User: The target is an anti-sigma factor antagonist from Planctomycetota: MGSLTLTTRTEGNAVILTASGDVDLSGSPLLRQELKKHAGKKIVVDLSAVPYMDSSGLATLVEAMQTSRKGGGQLFLCALGDRVRSIFSIAKLESVFKIVPSVEAALAG

The starting design is a nanobody: QVQLVESGGGSVQAGGSLRLSCAASGSTSSIFNMGWYRQAPGKQRELVAAIFSNGNTHYADFVKGRFTISRDNAKNTVYLQMNSLKPEDTAVYYCKASTVRRGPVITLRSYWGQGTQVTVSS

Structure prediction before any mutation:
């Protein structure tokens, strides 16, 4: 069963978190922990290898986005697959995130 | 608040079928997602299937076409048709509904049913 794997790298002043696997009830705590480590920075979450996300995952990203707004950081989400993008749209959360097609686009922002 | 009531669980022999139902009541208009999870003794609760308000569905890999999730919007009810059941499908099956409320603070909440036992004998 594919648990969530996260890798982290730095490019300039940005921290890039690359997620692989489902961001669900079991995987969300790992994502939350990593996002908290980099609060206040420019964070780019690469979701290209995330086939599914549930409400636990959405809540984690909403928490990080709201923390970013209060604290002067930035949060970008990039490379959402169609299924994950649709989940954001159904929840009416697509417009509240900075969603871009690639890490390169997030770094330019 | 959302309340969820599962039904349809029981015992069957391997190869058999069961149909689970989950009726939602309360503030159901904010539900964007409903789904089924299962938990066997000593294991973590895992996703089985989900259906979204636009009709899109998602299945865990272990389902392999054996289960079908569907929804009756008029009754705020989701169903899980489980065919070709195996002993490893034995678990308590839980219905979950997810809501989102947008305001100054965006709030996501999950609601769970009480669970219904599914037992598959070899």

How does it sit on the target?

Expert: All structures and binding effects here are computed, and none is measured. Numbering runs sequentially along each chain, without an antibody scheme.

The binder's CDR3 lays Ile106 and Leu108 on a helical patch that includes target Leu58, Ala59, Val62 and Leu93, while Phe32 of CDR1 meets target Leu58, Ile90 and Ala91. In CDR2, Phe52 and His58 rest against target Tyr52. Binder Lys96 forms a salt bridge with target Asp54 and, like binder Ser98 and Ser110, hydrogen-bonds to target Ser55. This design is the reference until a better one replaces it.

User: What does the first trial, Asn54Asp/His58Tyr/Val100Leu in the binder, do?

Expert: The predicted effect is strongly negative, so the reference stays. The original residues touch target Ile90, Tyr52 and Ala91, respectively. The variant cannot be placed reliably, leaving no contacts to show which swap is responsible.

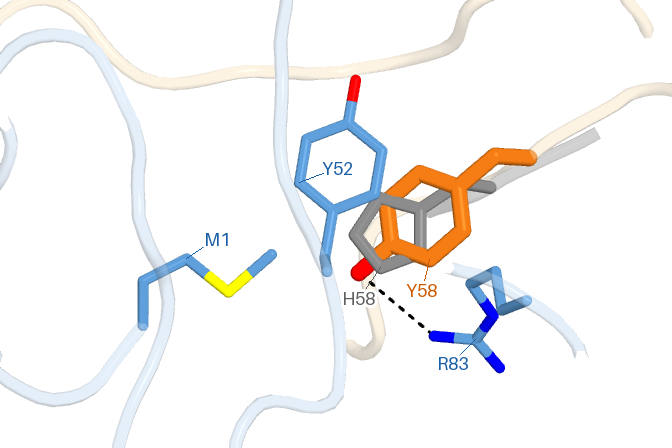
His58Tyr, with the old side chain gray, the new one orange, and target Met1, Tyr52 and Arg83 blue. These views use one predicted model apiece and draw its polar contacts as dashes; the description keeps to bonds found in a majority of the models.

User: And His58Tyr/Ser98Asp?

Expert: This design is more likely to bind, by the model, and becomes the reference. Tyr58 keeps histidine's contact with target Tyr52, reaches target Pro51 and Arg83, and hydrogen-bonds to target Asp22. In CDR3, Asp98 retains the hydrogen bond to target Ser55, though near the like charge of target Asp54. The larger ring's reach may outweigh that repulsion, but neither swap is tested alone.

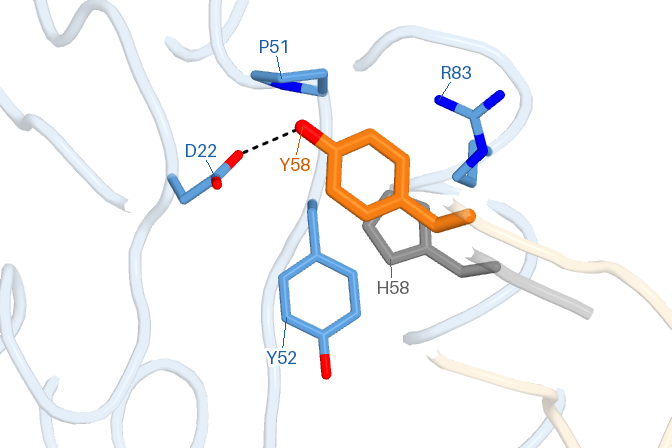
His58Tyr among target Asp22, Pro51, Tyr52 and Arg83.

User: What about Asn54Asp/Arg109Asn?

Expert: Predicted binding is about the same, and neither swap is kept. Binder position 54 loses a hydrogen bond to target Ser86 but stays against target Ile90. Position 109 in CDR3 bonds to target Ser55 through its backbone, which may explain why another side chain is tolerated.

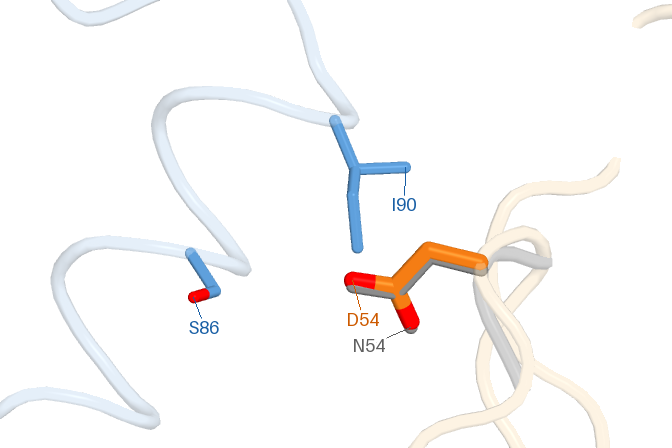
Asn54Asp beside target Ser86 and Ile90.

User: How does Leu108Gln/Ser110Ala fare?

Expert: It is far less likely to bind, by the model, and is dropped. In the reference, Leu108 covers target Ser55, Leu58 and Ala59, and binder Ser110 hydrogen-bonds to that serine. No dependable arrangement emerges, but a polar amide on a greasy patch and a missing hydroxyl are both plausible costs.

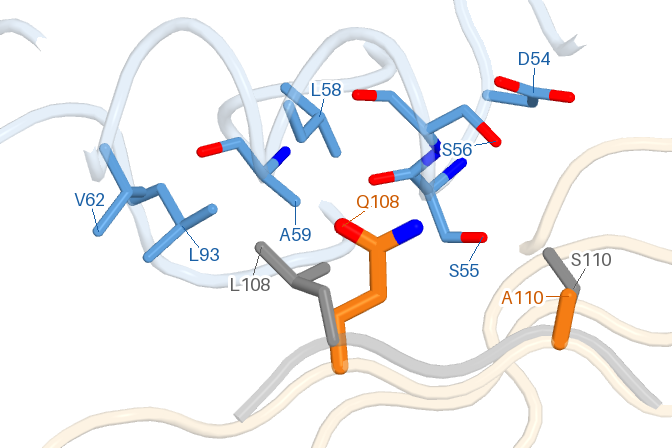
Leu108Gln/Ser110Ala laid onto the reference pose, near target Ser55, Leu58 and Ala59.

User: What happens with Tyr58Ile/Leu108Lys?

Expert: The reference holds, as the predicted effect is sharply negative. Isoleucine lacks the hydroxyl that lets binder Tyr58 bond to target Asp22, and lysine would bring a charge toward target Leu58 and Ala59. Either explanation is an inference, since the variant's placement is uncertain.

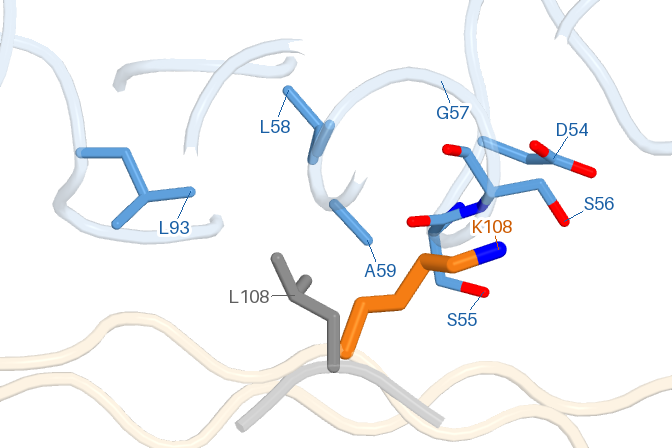
Leu108Lys overlaid on the reference pose, by target Ser55, Leu58 and Ala59.

User: And Tyr58Asn/Asp98Tyr/Leu108Tyr?

Expert: By the model, binding becomes much less likely, so these swaps are discarded. There is no trustworthy pose to read. Asparagine may be too small to span target Asp22, Pro51, Tyr52 and Arg83, while the new tyrosines could crowd target Ser55, which both replaced CDR3 residues touch.

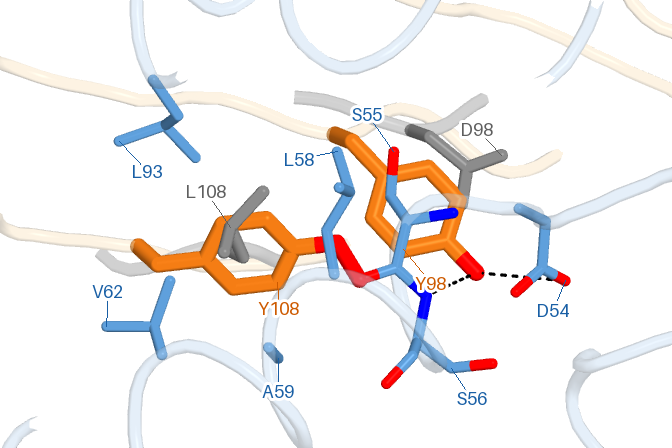
Leu108Tyr and Asp98Tyr around target Asp54, Ser55 and Leu58.

User: What comes of Phe52Leu/Ser53Trp/Tyr58Lys?

Expert: The prediction is essentially level, and the reference is retained. The binder sits differently, however. Its Phe52 and Tyr58 originally flank target Tyr52, with its Ser53 just reaching target Ile90. Now Leu52 grazes target Pro29, Trp53 leans on target Gln33, and Lys58 brushes target Leu25. The result therefore says little about these swaps at the original site.

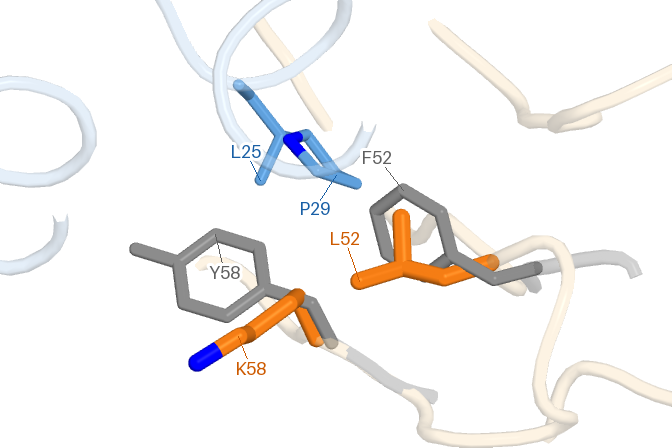
Tyr58Lys and Phe52Leu near target Leu25 and Pro29, with the old binder laid onto the new pose.

User: What does Thr57Asn/Ile106Leu do?

Expert: Its predicted effect is negative, and it is set aside. Either residue at CDR2 position 57 only skims target Arg83. Binder Leu106 keeps target Val62 and Leu93 but loses Val96, so isoleucine's branching may fit better, although the swaps are not separated.

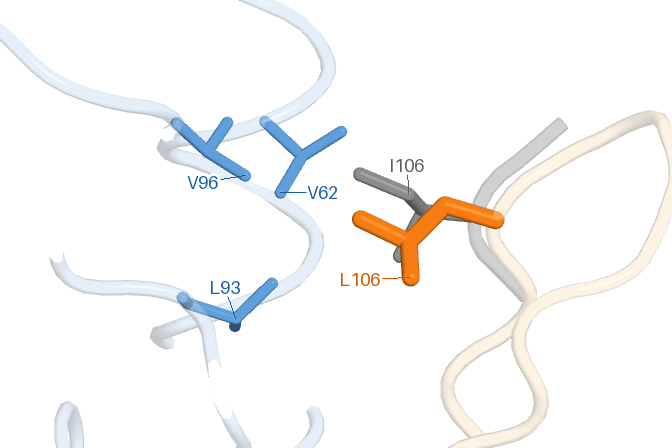
Ile106Leu against target Val62, Leu93 and Val96.

User: How about Phe32Leu/Thr57Gly?

Expert: The model makes this pair far less likely to bind, leaving the reference in place. Binder Phe32 lies against target Ser55 and Leu58, whereas Thr57 has little contact to lose. The variant has no reliable placement; leucine may fill the ring's space poorly, or glycine may loosen CDR2.

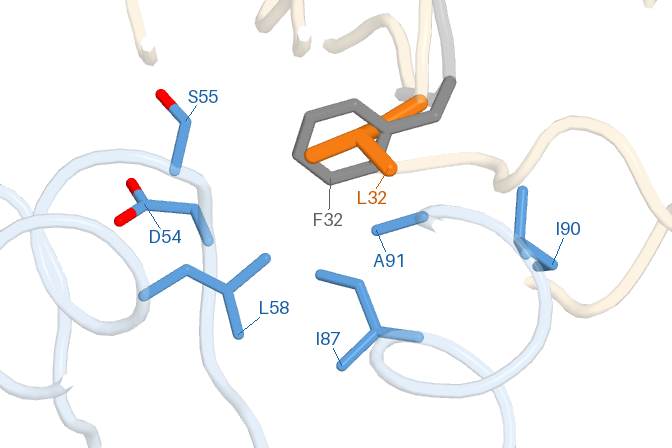
Phe32Leu amid target Ser55, Leu58 and Ile90.

User: And Asn33Lys/Arg102Met?

Expert: The predicted effect is negative, so neither carries forward. In CDR1, Lys33 preserves asparagine's hydrogen bond to target Tyr52, while CDR3 position 102 shifts from target Lys92 to Leu93. CDR3 gains contacts elsewhere, but framework Tyr37 loses its hydrogen bonds to target Asp24 and Asp54, which may contribute to the decline.

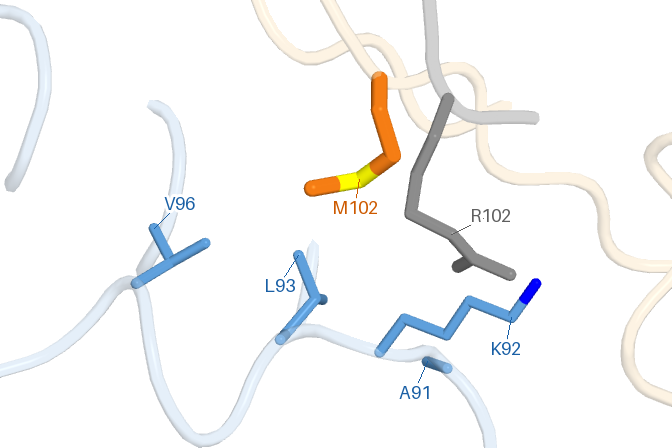
Arg102Met beside target Lys92 and Leu93.

User: What is the outcome of Phe32Val/Asn56Ser?

Expert: Binding is much less likely, by the model, and the reference stands. The variant's contacts cannot be trusted. Since Asn56 in CDR2 only grazes target Ser86, the likelier cost is trading the broad ring against target Ser55 and Leu58 for a small valine.

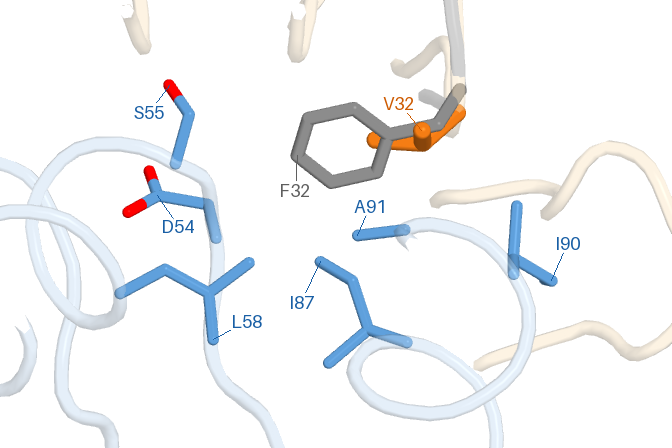
Phe32Val near target Ser55, Leu58 and Ile90.

User: What about Leu108Phe/Ser110Leu?

Expert: The predicted effect is positive, making this the new reference. Phe108 keeps leucine's contacts with target Ser55, Leu58 and Ala59 and extends to Val62 and Leu93. Binder Leu110 gives up the hydrogen bond to target Ser55 and makes only glancing contact, while binder Asp98 gains a bond to that serine's backbone. Fuller coverage of the hydrophobic patch plausibly helps, though the gain belongs to the pair.

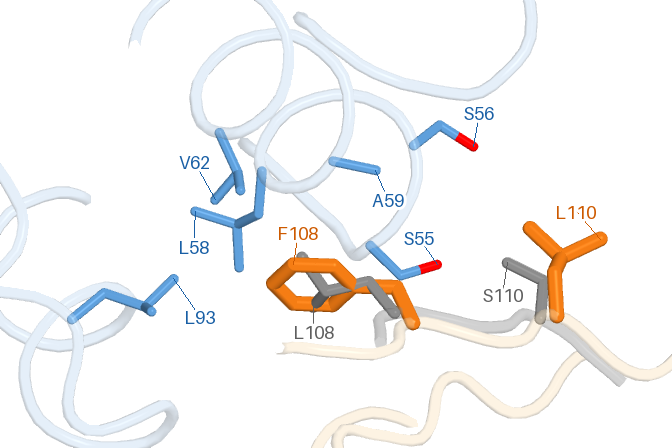
Leu108Phe/Ser110Leu with target Ser55, Leu58, Ala59, Val62 and Leu93.

User: How does Phe52Ser/Phe108Pro compare?

Expert: It is about as likely to bind, by the model, and is not adopted. Binder Ser52 largely gives up the ring's contacts with target Tyr52, Ile87 and Ile90. Pro108 still covers target Ser55, Leu58 and Ala59, but not Val62 or Leu93. New contacts, including binder Phe32 against target Ile87, may compensate.

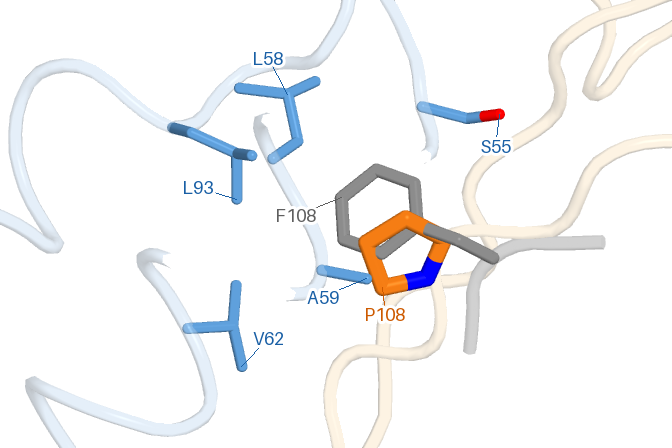
Phe108Pro facing target Ser55, Leu58, Ala59, Val62 and Leu93.

User: And Asn33Ile/Phe52Ser/Asn54Asp?

Expert: By the model, this one is more likely to bind, and all three swaps enter the reference. Ile33 trades a hydrogen bond to target Tyr52 for packing against target Asp54 and Ile87. Binder Ser52 retains just a light touch on target Ile90. The binder's own Asp54 stays on that isoleucine and adds a hydrogen bond to target Ser86. Ile33 may take over hydrophobic surface that the phenylalanine vacates, but no variant isolates it.

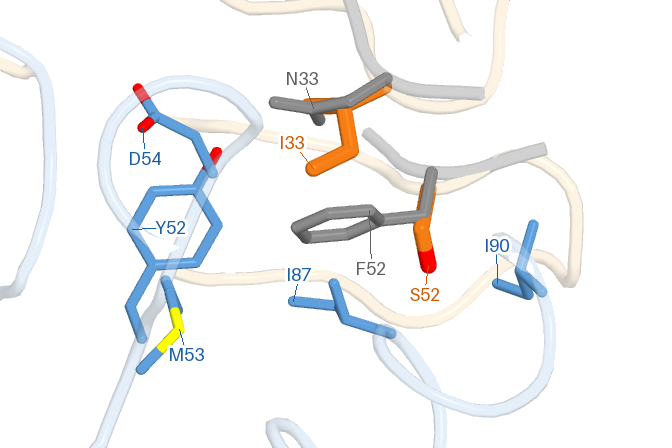
Asn33Ile and Phe52Ser near target Tyr52, Asp54, Ile87 and Ile90.

User: What does Phe32Leu/Phe108His give?

Expert: A large negative predicted effect, so the reference is unchanged. Both original rings touch target Ser55 and Leu58, with Phe32 also reaching target Ile90, and Phe108 target Ala59 and Leu93. No credible pose results. A smaller side chain and a more polar ring would presumably weaken this shared hydrophobic cover.

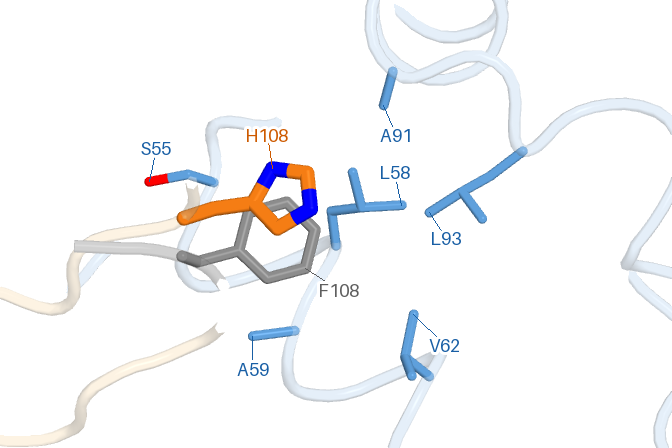
Phe108His by target Leu58, Ala59 and Leu93.

User: How about Ser53Lys/Asn56Gly/Tyr58Asp?

Expert: This variant is less likely to bind, by the model, and is not kept. Lys53 makes fuller contact with target Ile90, and Gly56 exchanges a hydrogen bond to target Ser86 for a backbone bond to target Arg83. Asp58 forms a salt bridge with that arginine but loses target Asp22 and Pro51. The charge pair may not make up for tyrosine's breadth.

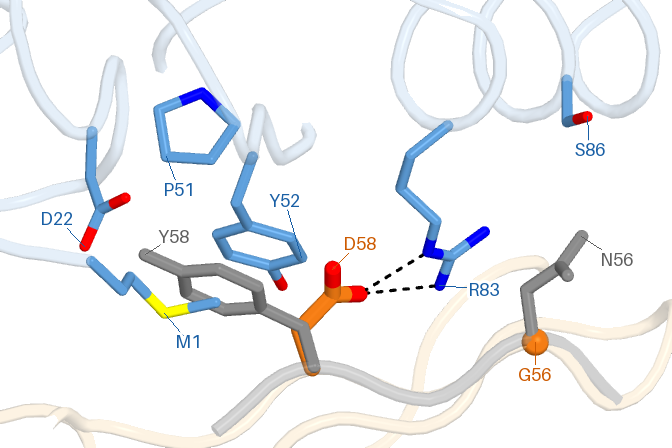
Tyr58Asp and Asn56Gly with target Asp22, Tyr52, Arg83 and Ser86.

User: What happens with Phe32Leu/Ile33Phe?

Expert: The predicted effect is heavily negative, and both swaps are dropped. Leu32 touches target Ile90 and Ala91 but no longer Ser55 or Leu58. Phe33 meets target Asp54 and Ile87, just as isoleucine does. That points toward the loss at binder position 32, although added bulk next door could also matter.

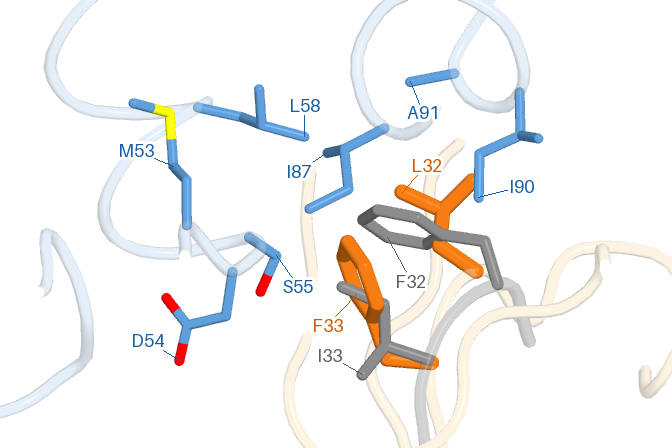
Ile33Phe and Phe32Leu among target Asp54, Leu58, Ile87 and Ile90.

User: And Tyr58Asn/Asp98Leu?

Expert: It is far less likely to bind, by the model, so the reference remains. Its position on the target is unresolved. Asparagine probably cannot match tyrosine's spread over target Met1, Asp22, Pro51, Tyr52 and Arg83, and leucine's side chain cannot reproduce aspartate's hydrogen bonds to target Ser55.

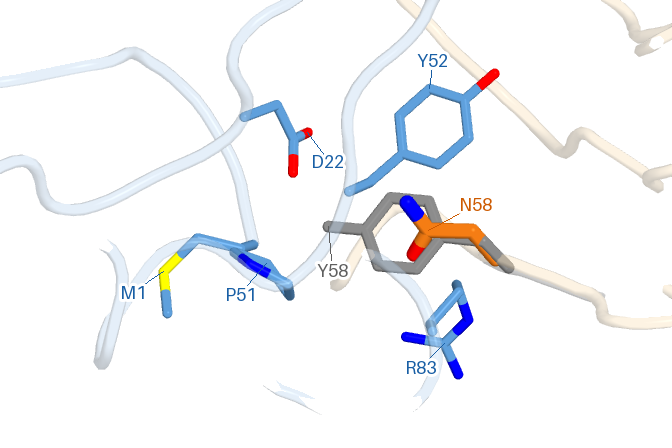
Tyr58Asn laid onto the reference pose, beside target Met1, Asp22, Pro51, Tyr52 and Arg83.

User: Which design is best overall?

Expert: The one carrying Asn33Ile/Phe52Ser/Asn54Asp/His58Tyr/Ser98Asp/Leu108Phe/Ser110Leu. By the model, it is far more likely to bind than the start, and its interface is predicted with confidence.

Its sequence is: QVQLVESGGGSVQAGGSLRLSCAASGSTSSIFIMGWYRQAPGKQRELVAAISSDGNTYYADFVKGRFTISRDNAKNTVYLQMNSLKPEDTAVYYCKADTVRRGPVITFRLYWGQGTQVTVSS

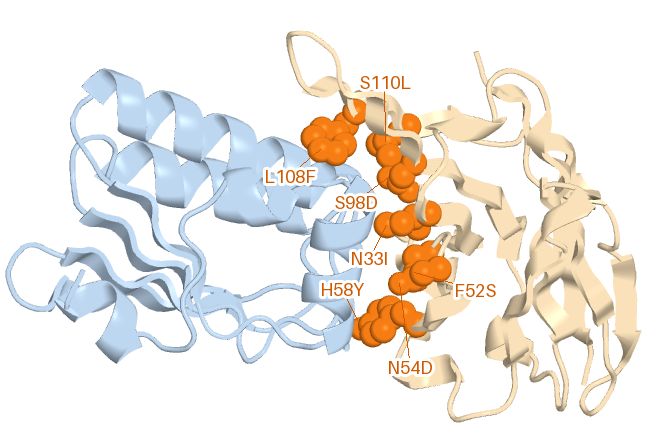
The whole final complex, with the target pale blue, the binder pale orange, and side chains that differ from the start as orange spheres.

User: What does this target want from a binder?

Expert: The predictions favor hydrophobic cover around target Leu58, supplied by Phe32 and a nonpolar residue at binder position 108. The best design has phenylalanine there, though leucine and proline are tolerated. They also favor binder Tyr58, with a broad ring against target Pro51, Tyr52 and Arg83 and a hydrogen bond to target Asp22. Binder Ile33 and Ile106 add nonpolar contact with target Ile87 and Leu93, respectively, while binder position 52 can be small.

The favored polar contacts join binder Lys96 to target Asp54, binder Asp98 to target Ser55, and binder Asp54 and Asn56 to target Ser86.

In the binder, the predictions argue against smaller aliphatic residues at 32, polar or charged groups at 108 (tyrosine included), giving up the ring at 58 in this pose, and bulky hydrophobic residues at 98. Because every trial combines swaps, these preferences are inferences, firmest at positions 32 and 108, where the pattern recurs alongside different partners.